A binder for this site on the peptide deformylase of Actinomarinicola tropica faced a mixed chemical problem. The surface was made largely of loops, with acidic and basic side chains interspersed among nonpolar ones, so any buried hydrocarbon had to fit without leaving nearby charges and backbone groups unpaired. All structures and changes in binding described here were predicted by computation, and none was checked experimentally.

Target sequence: MLPAPVLSTRAEEVTAFGAESRALADDLLDTMRASAHSVGIAAPQIGVGLRAFALDVTGHKKADSCHGEVVLFNPEVVLATGRDVGREGCMSVPDLTGDVARRTHVVVRGLDPDGVERVLECNAFEARAVQHEIDHLDGHLFLDRVVAADRVFPRRVYR

Starting sequence of the 84-residue minibinder: VIEDDDPDDDSEFMPLFKRFRKRALRLIKKGYDEETVRRIFKKALRKNVPDDDPEEYEELLREFTTLVRFFFRFERRRRRAAAE

Folding the sequences together gives this model.
């Protein structure tokens, strides 16, 4: 089945930081940690229409920059350069992968679960992952960004 | 959630998938609707997957049904971009 409506709707900004934002961060991290193949998750993917995501590219063979385990609220890409094409998949689209163009260097601004500003300079796989998760907050899936229709593939090749 | 894996062209069903993908895109360009394309694909899949492997048939059916749905979304997006 295609994704729930919350995944196709722009998520709302978070304006108060405290127990609720920390609880959401914990939920995101728990969900990410439970998945053997996940390096990130956006709040809409767990049914929460708020602008937050978790990310951890630690140990990924294609990662260069790595900020470890991060939860970011109200993220904004404030600088983006470079471009390459890479394969992406997503737990919300379990049957398919596709080749997606992303910026290779990004600077992302947002707030941590306590409302403190964070600025992350990301490149390579971490930059790709951040852009993937921010797309979820804007109601987009990676399939909305594949470079051509013939660059979509079945996920079963990874089984 | 992002995964960055290399494609596996060694799957025995990759040639079937590539033929289906090409045919599905051609039918969509000719104006067939999503239900019709899915029905054509289901018939083709039944002919190409042995009757004695129902689990494999169901997995392939699920994957290709999802593929057809996203092809229609992709083609609608492409037509909107071209019209603007």

Each step edited the best binder so far, called the template. Edited residues belong to the binder, and the partners they contact belong to the target.

## Step 1: Glu3His

Glu3His changed the binder's N-terminal loop, whose contacts were unknown because the starting design could not be placed reliably on the target. The edit was predicted to leave the binder about as it was. The variant had no dependable placement either, so no structural reason could be given, and the template was kept.

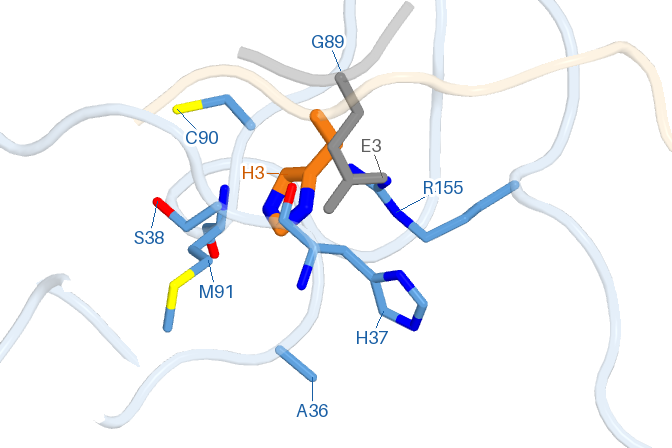
Glu3His near target His37, Ser38 and Gly89, with the old side chain gray, the new one orange and target residues blue. The close-ups each come from a single predicted structure, whose polar contacts are dashed; only those that persist from model to model count as bonds in the text.

## Step 2: Val1Met + Ile2Val + Glu63Val + Thr66Ala

These edits changed the first two residues and two positions in helix 3, none with known contacts. Together they likely favored complex formation by a large margin, and the variant became the template.

A defined complex now emerged. Met1 lay among target Val39, Glu88, Phe125, Arg128, Ala129 and His132, while its backbone hydrogen-bonded to Val39, Gly40 and Glu133. Val2 paired its backbone with target Gly89, Val63 rested on Pro154, and Ala66 met Leu96. A flexible methionine plausibly suited the pocket, and the helix edits offered nonpolar faces to nonpolar partners, but no edit could be credited alone.

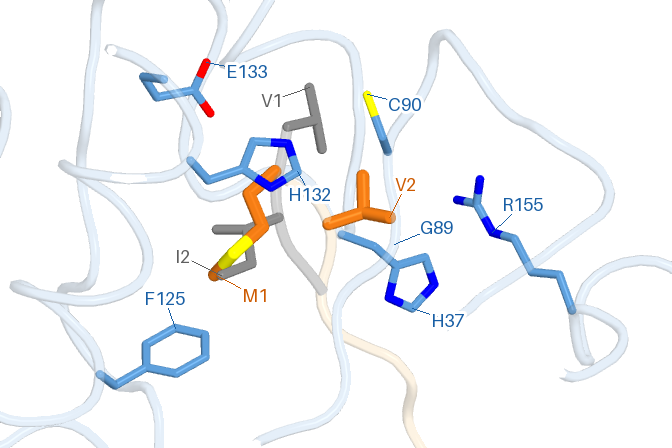
Val1Met + Ile2Val with target His37, Gly89, Phe125, His132 and Glu133.

## Step 3: Asp4Glu + Ala66Arg + Arg69Lys + Arg73Lys

Asp4 had contacted target Arg87 and hydrogen-bonded to Thr97, and Ala66 had met Leu96. Arg69 had bonded to the backbone of the target's own Met1, and Arg73 had formed a salt bridge with Asp144. The variant showed a large loss of predicted affinity and was discarded. It could no longer be positioned reliably. A long, charged arginine against target Leu96 was one possible cause, although the three charge-conserving edits could also have contributed.

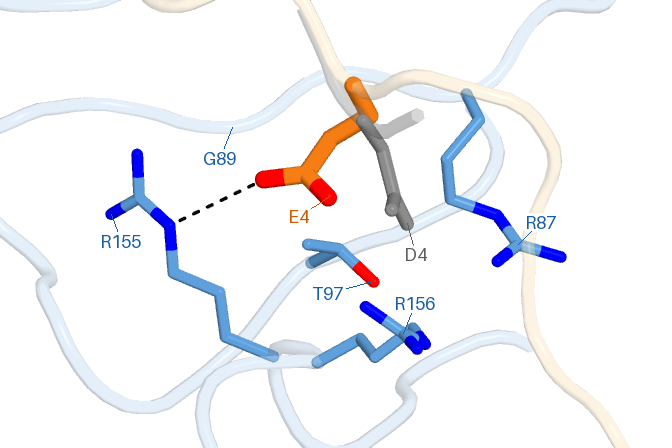
Asp4Glu with target Arg87, Gly89 and Thr97.

## Step 4: Glu59Tyr

Glu59, in helix 3, had only grazed target Tyr158. Replacing it with tyrosine left modelled binding essentially as it was, and the template stood. Tyr59 lay against target Arg155 and Arg156 and hydrogen-bonded to the Arg155 backbone, while binder Arg62 gained a salt bridge with Asp95. These added contacts brought no evident benefit.

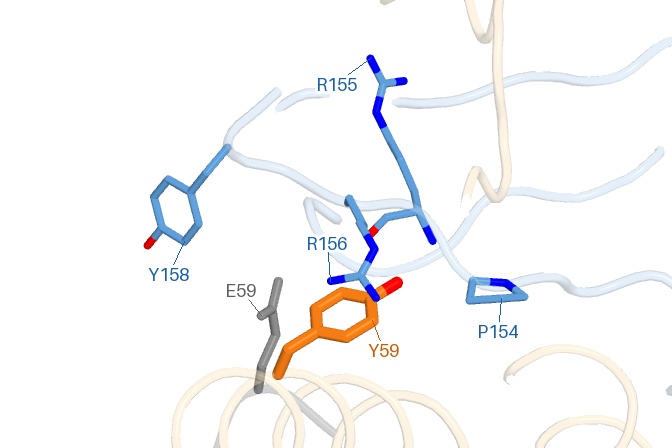
Glu59Tyr with target Arg155, Arg156 and Tyr158.

## Step 5: Val63Ser

Val63 had rested on the ring of target Pro154. Per the model, Val63Ser probably impaired recognition of the target, and it was not kept. Ser63 only brushed target Asp95, Leu96 and Pro154, and a new salt bridge from binder Arg62 to Asp95 did not compensate. This single edit suggested that the position needed enough hydrocarbon to cover the proline.

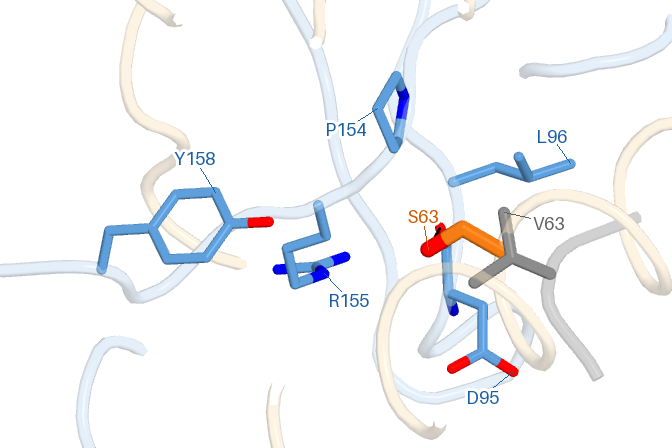
Val63Ser with target Asp95, Leu96 and Pro154.

## Step 6: Val2Arg + Asp5Tyr + Pro7Glu

Val2 had touched target His37, Ser38, Gly89, Cys90, Met91 and Arg155. Asp5 had no lasting partner, and Pro7 had skimmed Arg87 and Arg156. Modelled in complex, the variant seemed no different as a binder, so the template remained. Arg2 kept the backbone bond to Gly89 and contact with Cys90 and Met91, but brought its charge near target Arg155. Tyr5 grazed Tyr158, and Glu7 found no partner. The surviving backbone bond may explain the tolerance at position 2.

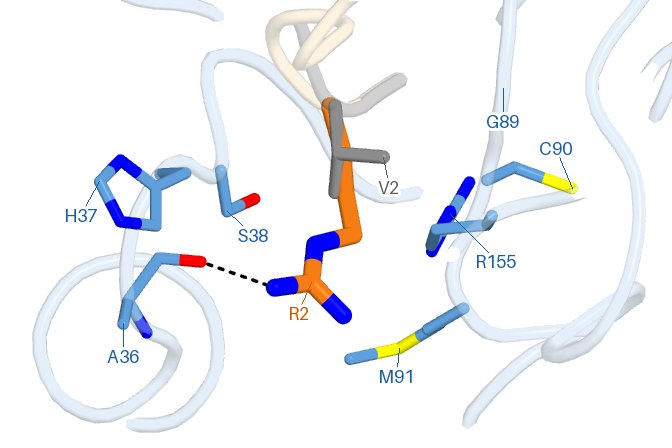
Val2Arg with target Gly89, Cys90, Met91 and Arg155.

## Step 7: Asp9Trp + Val63Lys + Phe70Ile

Asp9 had paired with target Arg159, Val63 had covered Pro154, and Phe70 had spanned Leu143, Val146, Ala149 and Val152. The edits were predicted to leave the binder roughly unchanged and were not adopted. Trp9 lay against target Arg155 and Arg156, while Ile70 retained only Leu143. Lys63 still covered Pro154, formed a salt bridge with Asp95 and bonded to the Arg155 backbone. Its methylene chain apparently supplied what serine could not, though gains and losses may have cancelled.

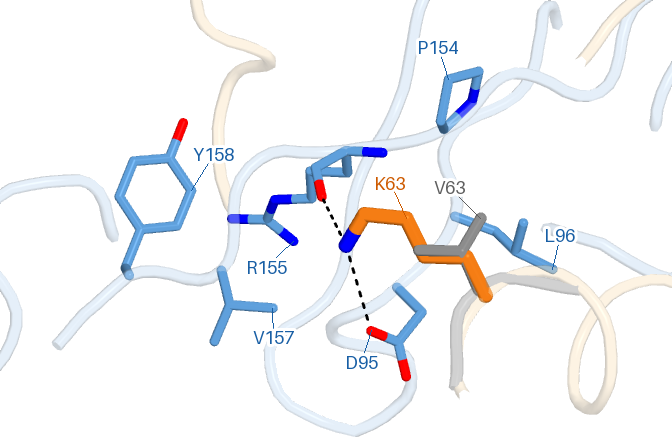
Val63Lys with target Asp95, Pro154 and Arg155.

## Step 8: Asp6Pro + Glu59Arg + Glu75Asp + Arg77Lys

Asp6 and Glu59 had made glancing contact with target Arg156 and Tyr158, respectively. Glu75 had no partner, and Arg77 had formed a salt bridge with Asp144. The combination likely left complex formation unaffected, and the template was retained. Pro6 met target Arg87, Arg59 reached Val157, and Asp75 stayed free. Lys77 traded the salt bridge for a bond to the Asp144 backbone, so that ion pair appeared dispensable in this setting.

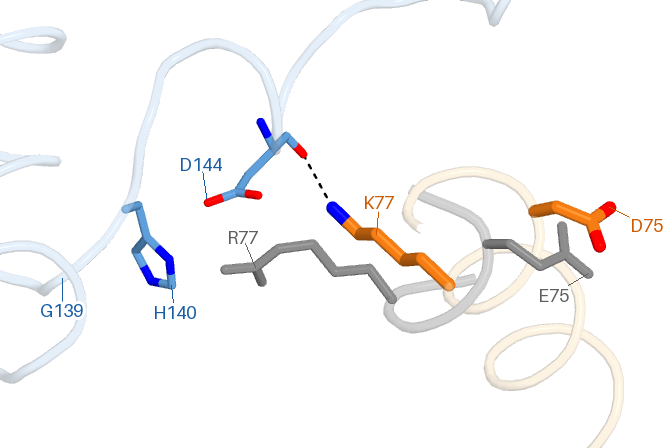
Arg77Lys + Glu75Asp with target Gly139, His140 and Asp144.

## Step 9: Asp9Gln

Asp9Gln removed the loop charge that had paired with target Arg159. The variant showed no appreciable change in computed affinity and was set aside. Gln9 bonded through its backbone to target Arg156, and binder Glu3 gained contact with His37. The original salt bridge was probably worth little, as is common for exposed ion pairs.

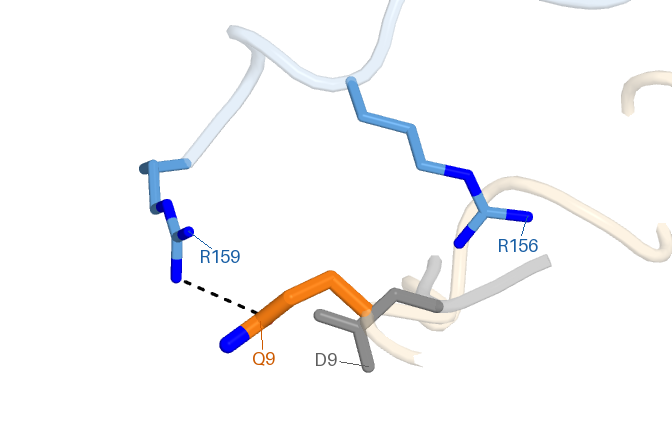
Asp9Gln with target Arg156 and Arg159.

## Step 10: Met1Lys + Glu59Asp + Arg73Val + Arg77Leu

Met1 had occupied the pocket beside target Phe125 and His132, Glu59 had grazed Tyr158, and both arginines had paired with Asp144. The predicted effect was to weaken binding, and the template stood.

The binder shifted. Lys1 moved toward target Ser35, Ile41 and Met91, and Val2 lost its backbone bond to Gly89. Asp59 paired with Arg159, but Val73 and Leu77 had no steady partners. A charge in place of methionine and the abandonment of target Asp144 were both plausible causes.

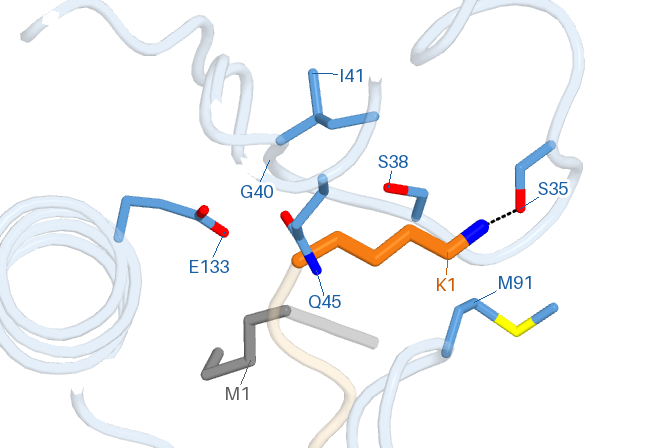
Met1Lys with target Ser35, Gly40, Ile41, Met91 and Glu133.

## Step 11: Leu67Ala

Leu67, in helix 3, had lightly touched target Leu96 and Val152. According to the model, Leu67Ala probably enhanced recognition, and the variant became the template. Ala67 merely brushed Leu96, while binder Phe71 moved its contact from Ala149 to Val152. The smaller side chain may have let the helix and its phenylalanine settle more comfortably against this nonpolar patch.

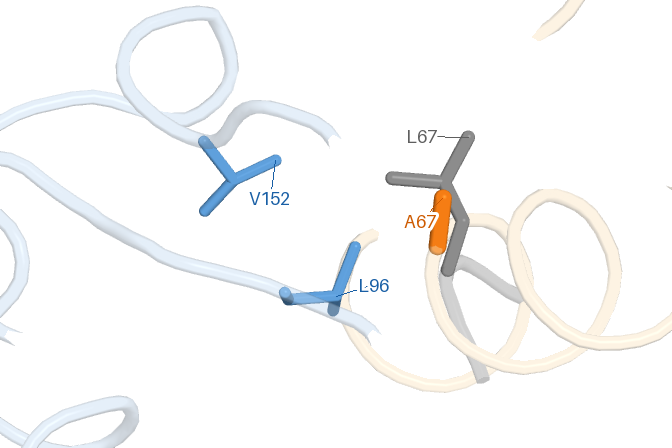
Leu67Ala with target Leu96 and Val152.

## Step 12: Pro7Glu + Leu25Ile + Glu59Arg

Pro7 and Glu59 had no steady partners in this template, and Leu25, in helix 1, had rested on target Ala149. The modelled variant seemed a stronger binder, and all three edits were carried forward. Glu7 formed a salt bridge with target Arg156, Ile25 touched both Ala149 and Asp150, and Arg59 lay against Val157. Pro7Glu and Glu59Arg had each appeared in neutral combinations, so the gain may have depended on Ile25 or on the altered context.

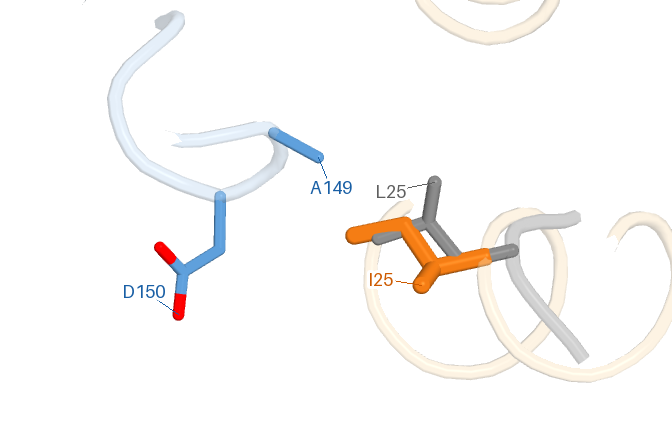
Leu25Ile with target Ala149 and Asp150.

## Step 13: Glu3Asp + Asp5Glu + Phe41Ile + Asp53Gln

Glu3 had paired its backbone with target His37 and touched His60, and Asp5 had formed salt bridges with Lys61 and Arg156. Phe41 and Asp53 had no lasting target contacts. The edits were predicted to yield a better binder, which became the template.

Asp3 kept the earlier contacts and added target Val39. Glu5 gave up its salt bridges and lay against Glu88, while binder Asp8 gained one with Arg87. Ile41 and Gln53 remained out of contact. The acidic loop may have found a better fit, but the contacts did not clearly explain the gain.

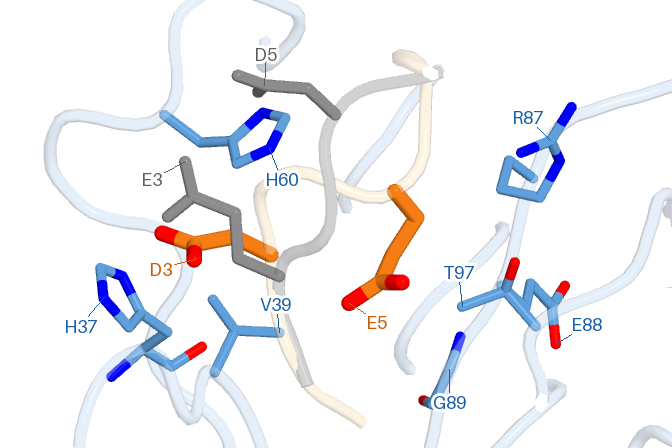
Glu3Asp + Asp5Glu with target His37, Val39, His60, Arg87 and Glu88.

## Step 14: Met1Tyr + Asp8Met + Arg59Leu + Ala67Ile

Met1 had filled its pocket, Asp8 had paired with target Arg87, Arg59 had lain against Val157, and Ala67 had brushed Leu96. These edits likely disfavored complex formation strongly and were discarded.

Tyr1 kept the pocket contacts and added a bond to the target Arg87 backbone. Met8 exchanged the salt bridge for contact with Phe153, and Leu59 had no partner. Ile67 pressed on Leu96 and Val152, while binder Phe17 lost Val152 and Phe70 lost Ala149. Crowding at position 67 would agree with step 11, although strain from tyrosine or the lost charges could not be excluded.

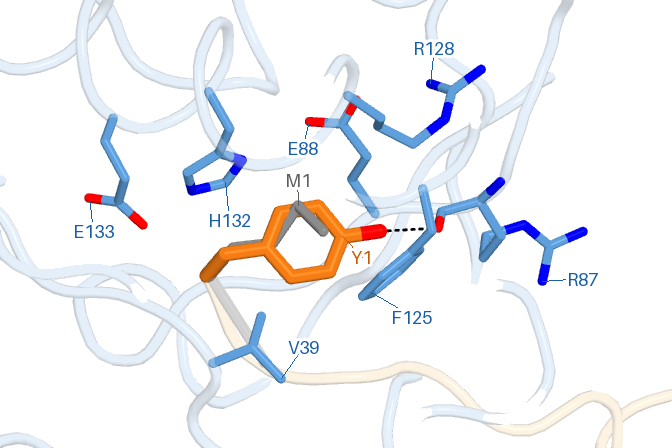
Met1Tyr with target Val39, Arg87, Phe125, His132 and Glu133.

## Step 15: Val2Asn + Arg21Tyr + Arg59Met + Val63Thr

Val2 had touched target His37 and Gly89, and Arg21, in helix 1, had hydrogen-bonded to the backbone of Asp150 and Val152. Arg59 had met Val157, and Val63 had covered Pro154. The variant showed a large loss of predicted affinity, and the template was kept.

Asn2 preserved the Gly89 bond but lost His37, Met59 had no partner, and Thr63 still touched Pro154. Tyr21 bonded to the target Ala149 backbone instead, and binder Ile25 and Phe71 lost Ala149 and Val152, respectively. Disturbance of this patch may have mattered, but no edit was isolated.

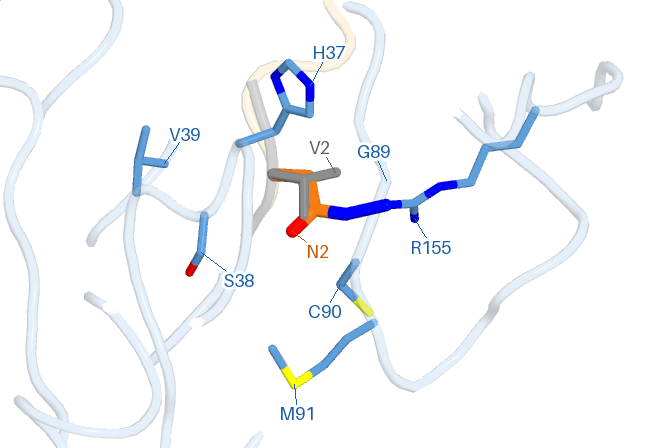
Val2Asn with target His37, Gly89 and Cys90.

## Step 16: Asp6Pro + Lys18Phe + Glu35Arg

Asp6 had formed a salt bridge with target Lys62, whereas Lys18 and Glu35 had no steady partners. The edits were expected to weaken binding and were not adopted. Pro6 only skimmed target Arg156, binder Asp8 lost its bridge to Arg87, Phe18 met Phe153, and Arg35 stayed free. Proline had been tolerated in step 8, when Asp6 had no salt bridge, so it may have become costly only once the loop was electrostatically engaged.

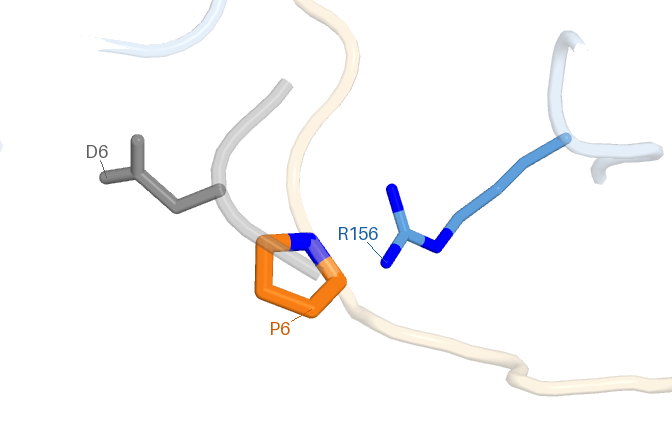
Asp6Pro near target Arg156, with the old binder superimposed on the new pose.

## The resulting design

The best design was the template from step 13, carrying the edits of steps 2, 11, 12 and 13. It was predicted to bind far better than the starting design, with a confidently modelled interface.

Final sequence: MVDDEDEDDDSEFMPLFKRFRKRAIRLIKKGYDEETVRRIIKKALRKNVPDDQPEEYERLLRVFTAAVRFFFRFERRRRRAAAE

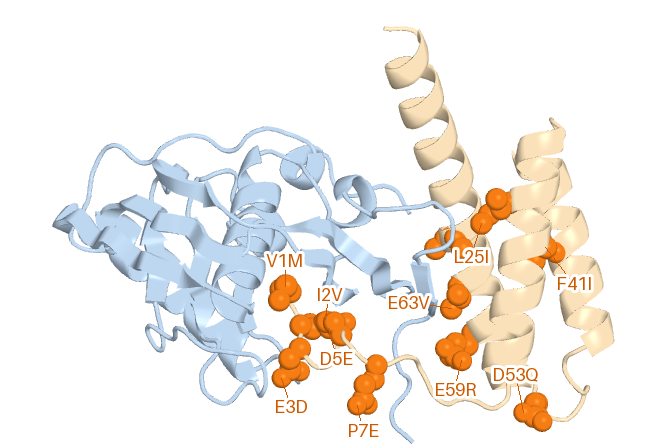
The whole final complex, with the target pale blue, the binder pale orange and side chains that differ from the start as orange spheres.

## What the predictions favored

The predictions favored an N-terminal methionine in the pocket formed by target Val39, Phe125, Ala129 and His132, with binder residues 1 to 3 bonded through their backbone to Val39, Gly40, Glu133, Gly89 and His37. Acidic binder residues 6 to 8 then met target Lys62, Lys61, Arg156 and Arg87.

On the helices, binder Phe17, Ile25, Phe70, Phe71 and Phe74 covered the largely nonpolar stretch from target Leu143 to Pro154. Position 63 needed enough hydrocarbon to cover Pro154, and alanine suited positions 66 and 67 beside Leu96. Binder Arg21 bonded to exposed target backbone, Arg62 paired with Asp95, and Arg73 and Arg77 paired with Asp144.

The clearest things to avoid were serine at position 63 and leucine rather than alanine at 67. Replacing Met1 or Arg21, placing arginine at 66, leaving target Asp144 unpaired and removing engaged loop acids all accompanied predicted losses, though only in combination with other edits.